Researcher: The surface this nanobody covers on its target, an MchS3 family protein from Erwiniaceae, combines loops, short stretches of helix and strands, with charged side chains set among hydrophobic ones.

The target sequence is: MKWKKIYLPGIIALTSLSVHAPPMNIEKKLASVEVFSMGFNGFIAKKMPEQLIYEEALENKNSDSIFKKVIENPDSTPESKAYAACGLWKKNLLNDINPDEILMKKMVTVLRGDILQRESLGSIIHSIKIHGCH

The starting nanobody is: QVQLQESGGGLVQPGGSLRLSCAASGTILSSGSNGWYRQAPGKERELVASIYDDDIKRYAESVEGRFTISRDNVKNTLYLQMNSLKPEDTAMYYCRDQLDLSWGQGTQVTVSS

Folding the sequences together gives this model.
Amino acid sequence: MKWKKIYLPGIIALTSLSVHAPPMNIEKKLASVEVFSMGFNGFIAKKMPEQLIYEEALENKNSDSIFKKVIENPDSTPESKAYAACGLWKKNLLNDINPDEILMKKMVTVLRGDILQRESLGSIIHSIKIHGCH
Amino acid sequence: QVQLQESGGGLVQPGGSLRLSCAASGTILSSGSNGWYRQAPGKERELVASIYDDDIKRYAESVEGRFTISRDNVKNTLYLQMNSLKPEDTAMYYCRDQLDLSWGQGTQVTVSS
Repeated sequence: MKWKKIYLPGIIALTSLSVHAPPMNIEKKLASVEVFSMGFNGFIAKKMPEQLIYEEALENKNSDSIFKKVIENPDSTPESKAYAACGLWKKNLLNDINPDEILMKKMVTVLRGDILQRESLGSIIHSIKIHGCH
Repeated sequence: QVQLQESGGGLVQPGGSLRLSCAASGTILSSGSNGWYRQAPGKERELVASIYDDDIKRYAESVEGRFTISRDNVKNTLYLQMNSLKPEDTAMYYCRDQLDLSWGQGTQVTVSS
């Protein structure tokens, strides 16, 4: 003789957790850029929005940590890692970073004039080490 | 929060044309660079065109001269005019704000005889 009581779970009061995503901080903004370019674009004396994000990160008091975290974070775009390499170069810290071979083969979308081109992150970092980021 | 939805894909013959549309739900399409991306099977997603402000357009070398990005700020809609389509343009196409962390379902473009 078996009886089962099936209990309908009572109404669970769902406490409304108001989850506000915090404003995206400069590290997260930088980590998400998808075009690498430096300087003025073509005939327009205007910096690209990705460069403006990079420059804000460069002026941050924690810039060294921000750039290192962007390089180390697997979710950061290859373009953001190119910018982080620029930032570390300006701070004489680029030679302290040794990205692995898989990362160095990732392709970066680079703006040259008004044309988007693809270059390996390794090629870009090598060029930065030799010529700098101007 | 802005949500973006792609439309206008389809099957076309080589040399044909398609116009993709990206409708935004909300008022913010200019919160950074807006772009069209594509991903073919087994390949990485790539940015093919982007627009910043109303006057800065950036194109992948593979589509330059064939594709035109534009934005209608009244309709809050991003467009990609694709002319002289090639089999190599076959991909799923997505629109996106660069700082958006999510992808939509996209719209399929198939260029085949």

How do they fit together?

Modeller: Every structure and binding outcome here comes from computational prediction, not from measurement. Numbering is sequential along each chain and follows no antibody scheme. The binder's CDR2 lies over the target's Ile44 to Glu50 stretch and reaches the strand around Leu116, helped by framework residues. CDR3 and the framework's Tyr37 meet the target's Glu34.

Researcher: What happens when binder Arg96 goes to Trp?

Modeller: That is predicted to impair binding severely. Arg96, in CDR3, forms a salt bridge with the target's Glu34, and with Trp the nanobody has no reliable placement. A bulky, neutral ring is probably a poor partner for that carboxylate.

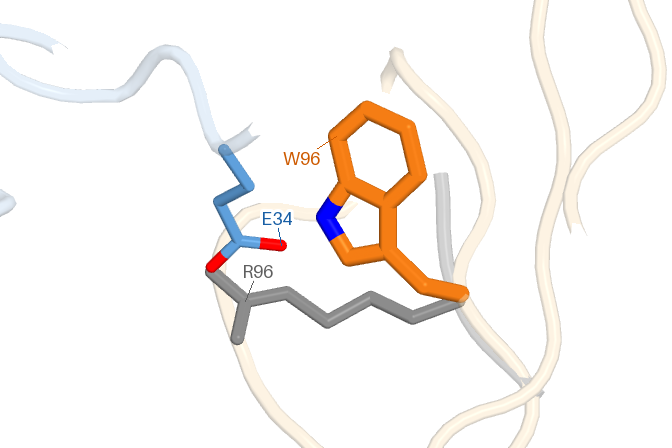
Binder Arg96 to Trp is overlaid on the earlier pose near Glu34, with the old side chain gray, the new one orange and target residues blue. In every panel, a dashed line is a polar contact in that particular model; a bond that most other predictions lack is treated as absent in the text.

Researcher: And Tyr52 to Pro, in the binder's CDR2?

Modeller: It is a much poorer predicted binder. Proline rests against the target's Pro49, as tyrosine does, but binder Gln98 loses its hydrogen bond to the target's Glu50. The small ring and restricted backbone may alter how the loop sits.

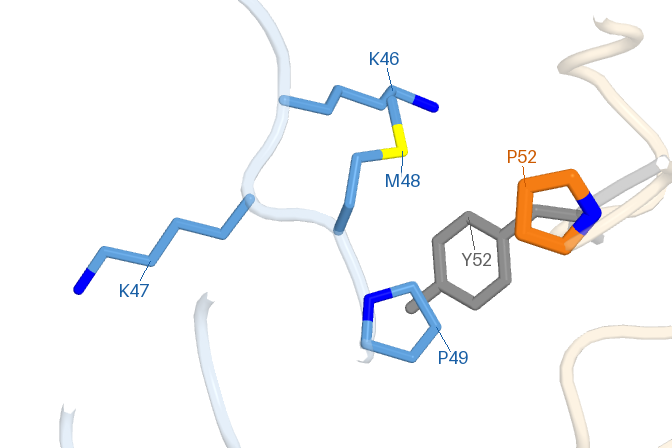
Tyr52 to Pro is shown with target residues Lys46 to Pro49.

Researcher: What about Tyr52 to Ile?

Modeller: The complex is predicted to be strongly destabilized. Isoleucine also reaches the target's Pro49, yet the nanobody shifts and its Gln98 stops packing against the target's Glu50. Touching Pro49 with something hydrophobic is apparently not enough.

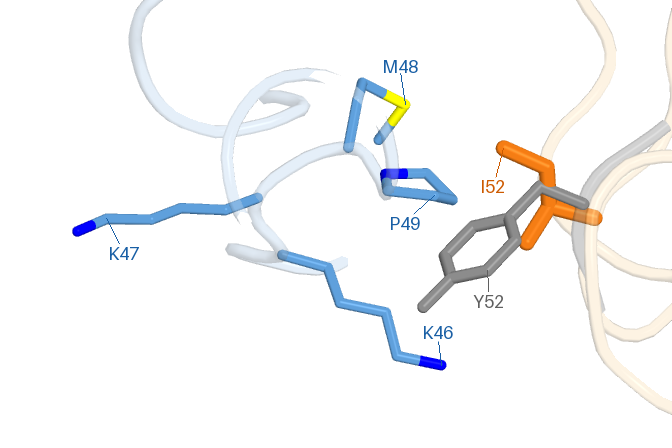
Tyr52 to Ile appears beside the target's Lys46, Met48 and Pro49.

Researcher: How does Tyr52 to Phe fare?

Modeller: It too is predicted to impair binding greatly. The ring that lies against the target's Pro49 is retained, but no dependable pose emerges. Only the hydroxyl is removed, and it has no identified hydrogen bond to the target, so the contacts do not explain this result.

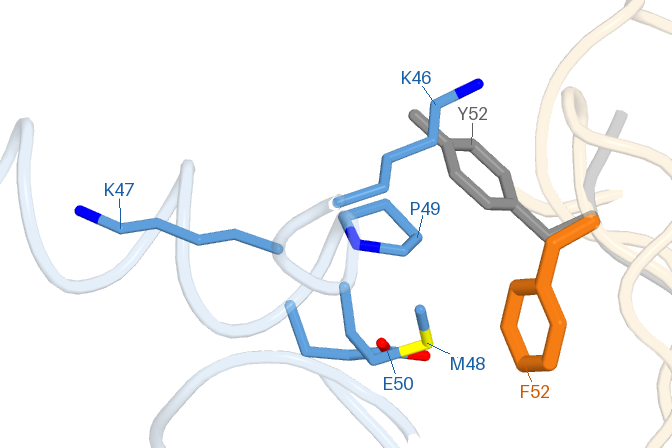
Tyr52 to Phe is laid onto the earlier pose near target residues Lys46 to Glu50.

Researcher: And Tyr52 to Thr?

Modeller: This is a far poorer predicted binder, with its position on the target left uncertain. Threonine has a hydroxyl, but presumably cannot supply the broad face that tyrosine presents to the target's Pro49.

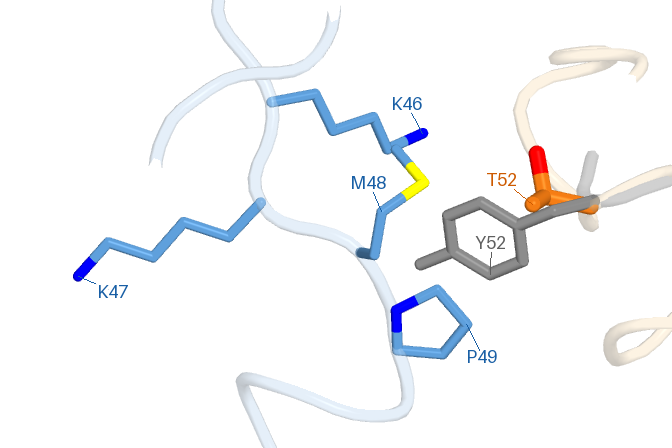
Tyr52 to Thr is superimposed on the earlier pose beside target residues Lys46 to Pro49.

Researcher: Suppose the binder's Ile56 goes to Arg and Gln98 to Asn.

Modeller: Together they are predicted to destabilize the complex sharply. Ile56, in CDR2, nestles against the target's Ile44 and Met48. Gln98, in CDR3, hydrogen-bonds to the target's Glu34 backbone and to Glu50. The variant has no trustworthy pose. Arginine brings charge to a hydrophobic patch, and asparagine may be too short to span both partners, but the effects cannot be separated.

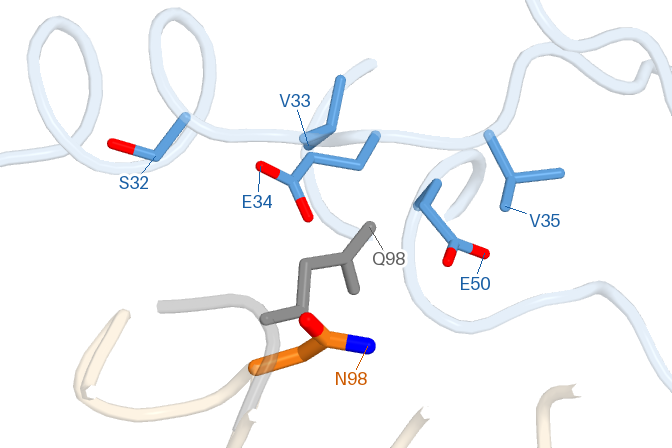
Gln98 to Asn is overlaid on the earlier pose near target residues Ser32 to Val35 and Glu50.

Researcher: What of Tyr52 to Ser with Tyr59 to Ser?

Modeller: Predicted binding is badly impaired. In the starting design, binder Tyr52 covers the target's Pro49, while Tyr59, also in CDR2, makes backbone hydrogen bonds with the target's Asp114 and Leu116. With both rings gone, the nanobody finds no convincing placement. The other results at position 52 suggest that substitution could suffice, although it is not isolated here.

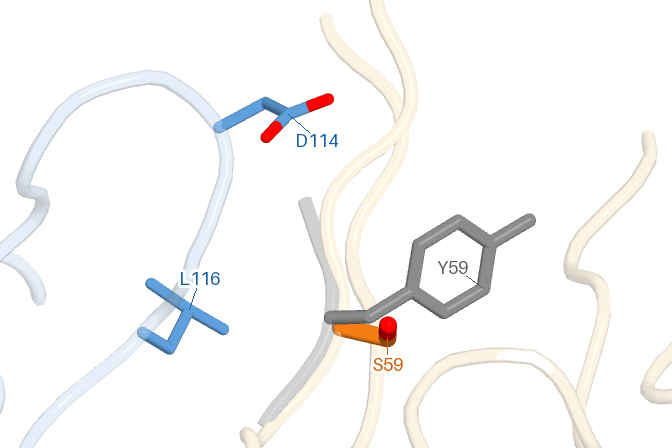
Tyr59 to Ser is placed on the earlier pose beside the target's Asp114 and Leu116.

Researcher: How about binder Asp55 to Gly?

Modeller: It makes a much poorer predicted binder. This CDR2 aspartate only grazes the target's Ile44, so direct contacts do not account for the loss of a reliable pose. Glycine may loosen the turn that positions binder Asp53 and Ile56.

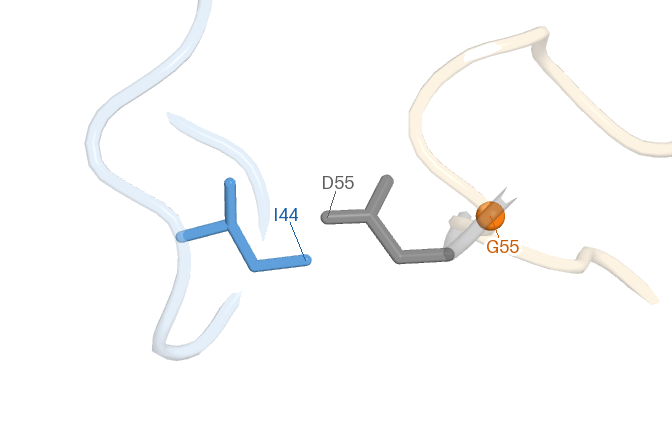
Asp55 to Gly is overlaid on the earlier pose next to the target's Ile44.

Researcher: What about Tyr52 to Trp with Tyr59 to Thr?

Modeller: The pair is predicted to improve binding and becomes the running best. Binder Trp52 keeps the contact with the target's Pro49 and extends to Lys46, plausibly because its larger ring can cover both the proline and lysine's hydrocarbon stem. Thr59 preserves the backbone hydrogen bonds to the target's Asp114 and Leu116. The gain comes despite losing a salt bridge between binder Glu44 and target Arg118, and neither substitution can be credited alone.

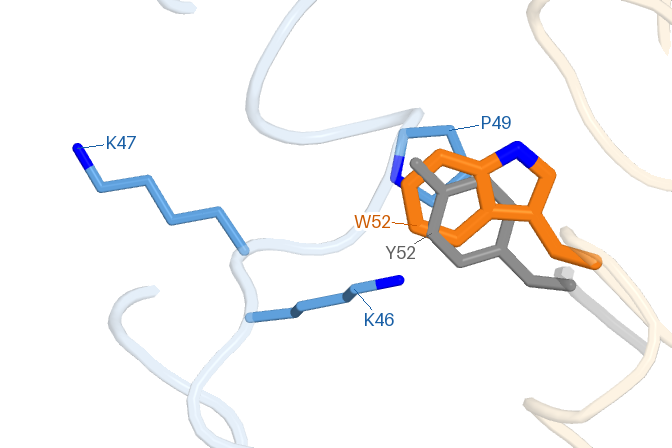
Tyr52 to Trp is shown with the target's Lys46, Lys47 and Pro49.

Researcher: From there, what do Thr59 to Ser and Leu101 to Lys do?

Modeller: They are predicted to destabilize the complex substantially. Binder Ser59 holds the same backbone bonds, and Lys101, in CDR3, merely brushes the target's Ser32, as leucine does. The Glu44 salt bridge returns, but binder Arg58 loses contact with the target's Val35, and Gln98 loses both its packing on target Glu34 and its hydrogen bond to Glu50. Either substitution could be behind this loosening.

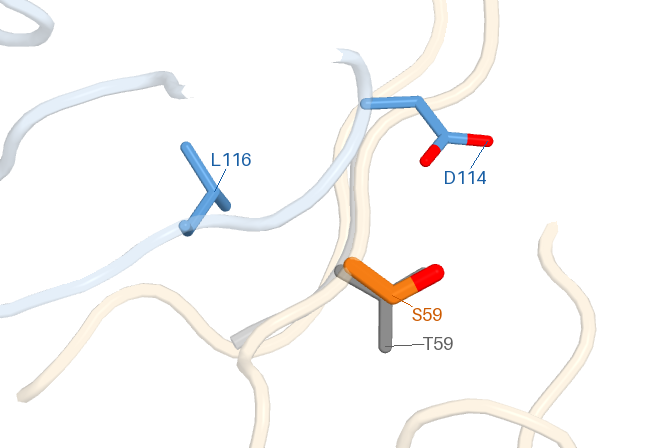
Thr59 to Ser appears alongside the target's Asp114 and Leu116.

Researcher: And binder Arg58 to Ser?

Modeller: Binding is predicted to suffer heavily, and the pose becomes uncertain. This CDR2 arginine does two jobs: it packs against the target's Val35, Leu111 and Leu116, and its charged tip pairs with Glu50. Serine probably lacks the length for the first and has no charge for the second.

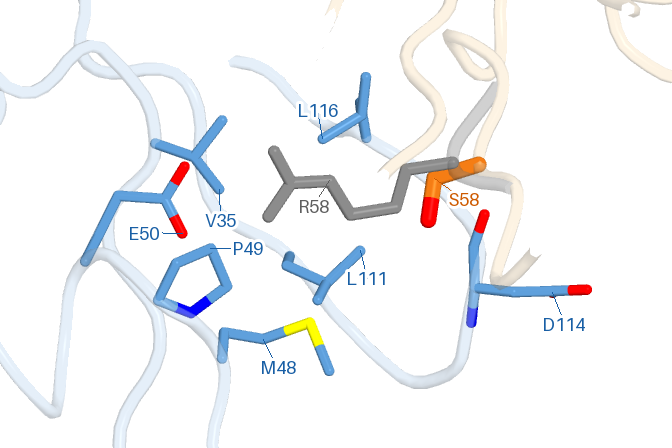
Arg58 to Ser is laid onto the earlier pose among target residues including Val35, Glu50, Leu111 and Leu116.

Researcher: What does Gln98 to Leu do?

Modeller: It is a poorer predicted binder than the running best, though the drop is not severe. Leucine packs against the target's Pro49 and Glu50 but gives up glutamine's hydrogen bonds to Glu50 and the Glu34 backbone. Binder Arg58 also slips off the target's Val35. Hydrophobic contact seems an incomplete replacement for that polar bridge.

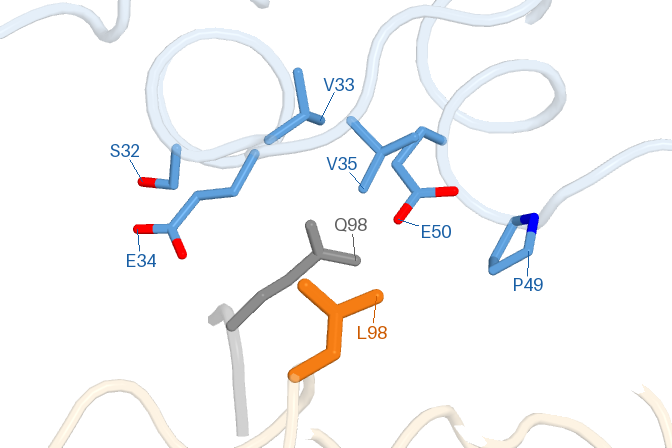
Gln98 to Leu is shown with target residues Ser32 to Val35, Pro49 and Glu50.

Researcher: How does Thr59 to Glu turn out?

Modeller: It is predicted to impair binding markedly. The binder's backbone bonds to the target's Asp114 and Leu116 survive, so the contacts offer no explanation. Repulsion from Asp114 is one possibility. The side chain evidently matters even where the backbone makes the bonds.

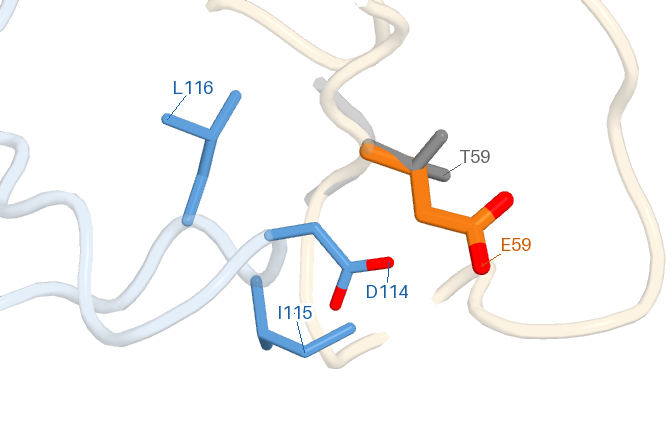
Thr59 to Glu is drawn next to the target's Asp114, Ile115 and Leu116.

Researcher: And binder Trp52 to Arg?

Modeller: That is predicted to destabilize the complex greatly, leaving no dependable pose. Tryptophan lies across the target's Lys46 and Pro49. Arginine offers less flat surface and brings positive charge near that lysine, both likely drawbacks.

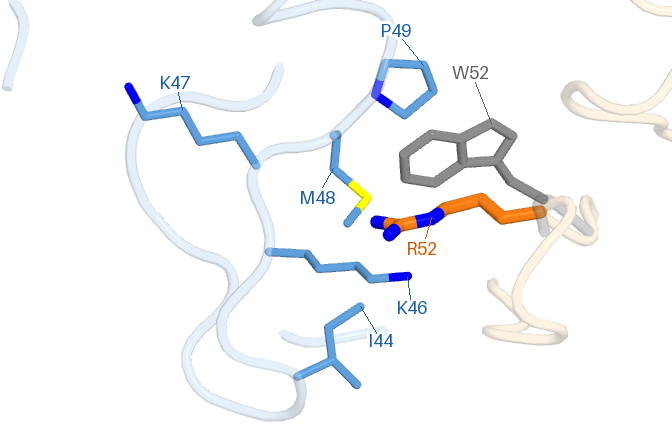
Trp52 to Arg is superimposed on the earlier pose near the target's Ile44 and Lys46 to Pro49.

Researcher: What about binder Leu101 to Glu?

Modeller: This is a better predicted binder, and it takes over as the running best. Where leucine only skims the target's Ser32, glutamate forms a salt bridge with Lys28 on a target helix. A nearly idle position gains a complementary charge, which probably explains the benefit. The same lysine may have repelled the earlier Lys101, although that design also carried Ser59.

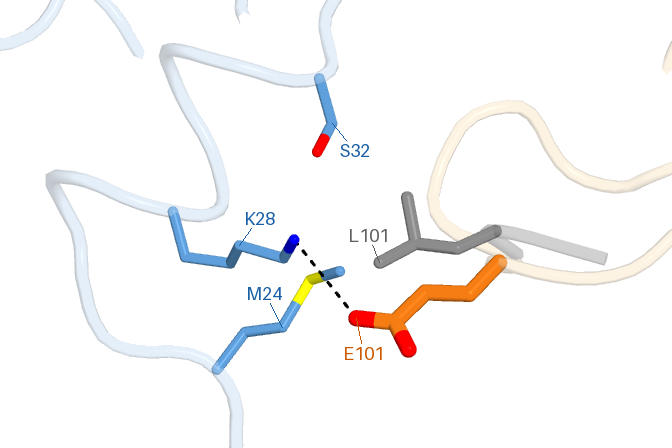
Leu101 to Glu is shown with the target's Met24, Lys28 and Ser32.

Researcher: And Ser33 to Val, in the binder's CDR1?

Modeller: It is predicted to stabilize the complex and is carried forward. Serine makes only glancing contact with the target's Pro49 and Glu50, whereas valine packs against Pro49. Its methyl groups likely fill spare room at a proline that binder Trp52 already touches.

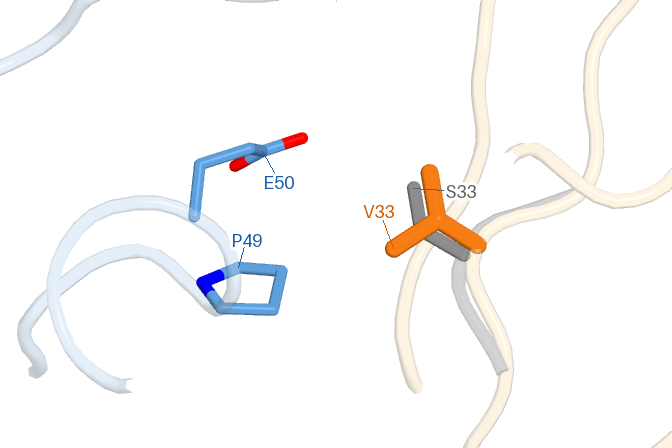
Binder Ser33 to Val appears beside the target's Pro49 and Glu50.

Researcher: What happens with Ile56 to Lys and Thr59 to Tyr?

Modeller: The combination is predicted to impair binding drastically, with no reliable placement. In the running best, binder Ile56 packs against the target's Ile44, Lys46 and Met48, and Thr59 pairs with the backbone of Asp114 and Leu116. Lysine may be unwelcome on a hydrophobic patch beside another lysine. Tyrosine makes those backbone bonds in the starting design, but its share of the loss here is unknown.

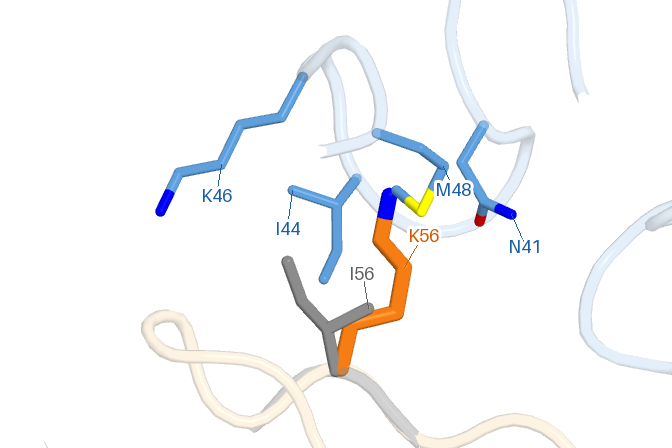
Ile56 to Lys is overlaid on the earlier pose near the target's Asn41, Ile44, Lys46 and Met48.

Researcher: Which design is best overall?

Modeller: The one combining Ser33 to Val, Tyr52 to Trp, Tyr59 to Thr and Leu101 to Glu. It is a far better predicted binder than the start, and its interface is modelled with confidence.

Its sequence is: QVQLQESGGGLVQPGGSLRLSCAASGTILSSGVNGWYRQAPGKERELVASIWDDDIKRTAESVEGRFTISRDNVKNTLYLQMNSLKPEDTAMYYCRDQLDESWGQGTQVTVSS

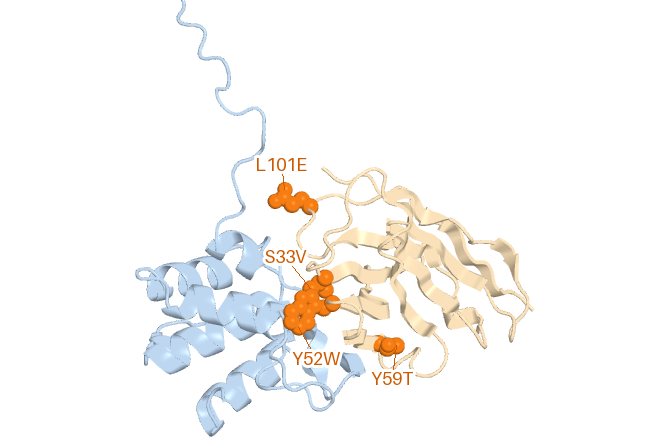
The whole final complex has the target in pale blue and the binder in pale orange, with side chains that differ from the start as orange spheres.

Researcher: So what does this target want from a binder?

Modeller: The predictions favor close packing around the target's Pro49, supplied by binder Val33 and Trp52, with hydrophobic Ile56 over the target's Ile44 and Met48. They also favor matched charges: binder Arg96 to target Glu34, Arg58 to Glu50, Asp53 to Lys46 and Glu101 to Lys28. Arg58 adds a long stem for hydrophobic contact, and Gln98 provides the amide that links the target's Glu34 backbone and Glu50. Binder Thr59 and Glu61 pair with the target's backbone around Leu116, with threonine at 59 supported only in the company of Trp52.

The predictions argue against small, aliphatic or positive side chains at binder position 52, and even phenylalanine there. They also disfavor replacing either interface arginine, 58 or 96, as tried, and placing glycine at 55, glutamate at 59 or leucine at 98. Positive charge at 56 or 101 looks risky, though it appears only in paired substitutions. The clearest predicted gains from single substitutions come where a side chain hardly touches the target and its replacement suits the neighboring surface.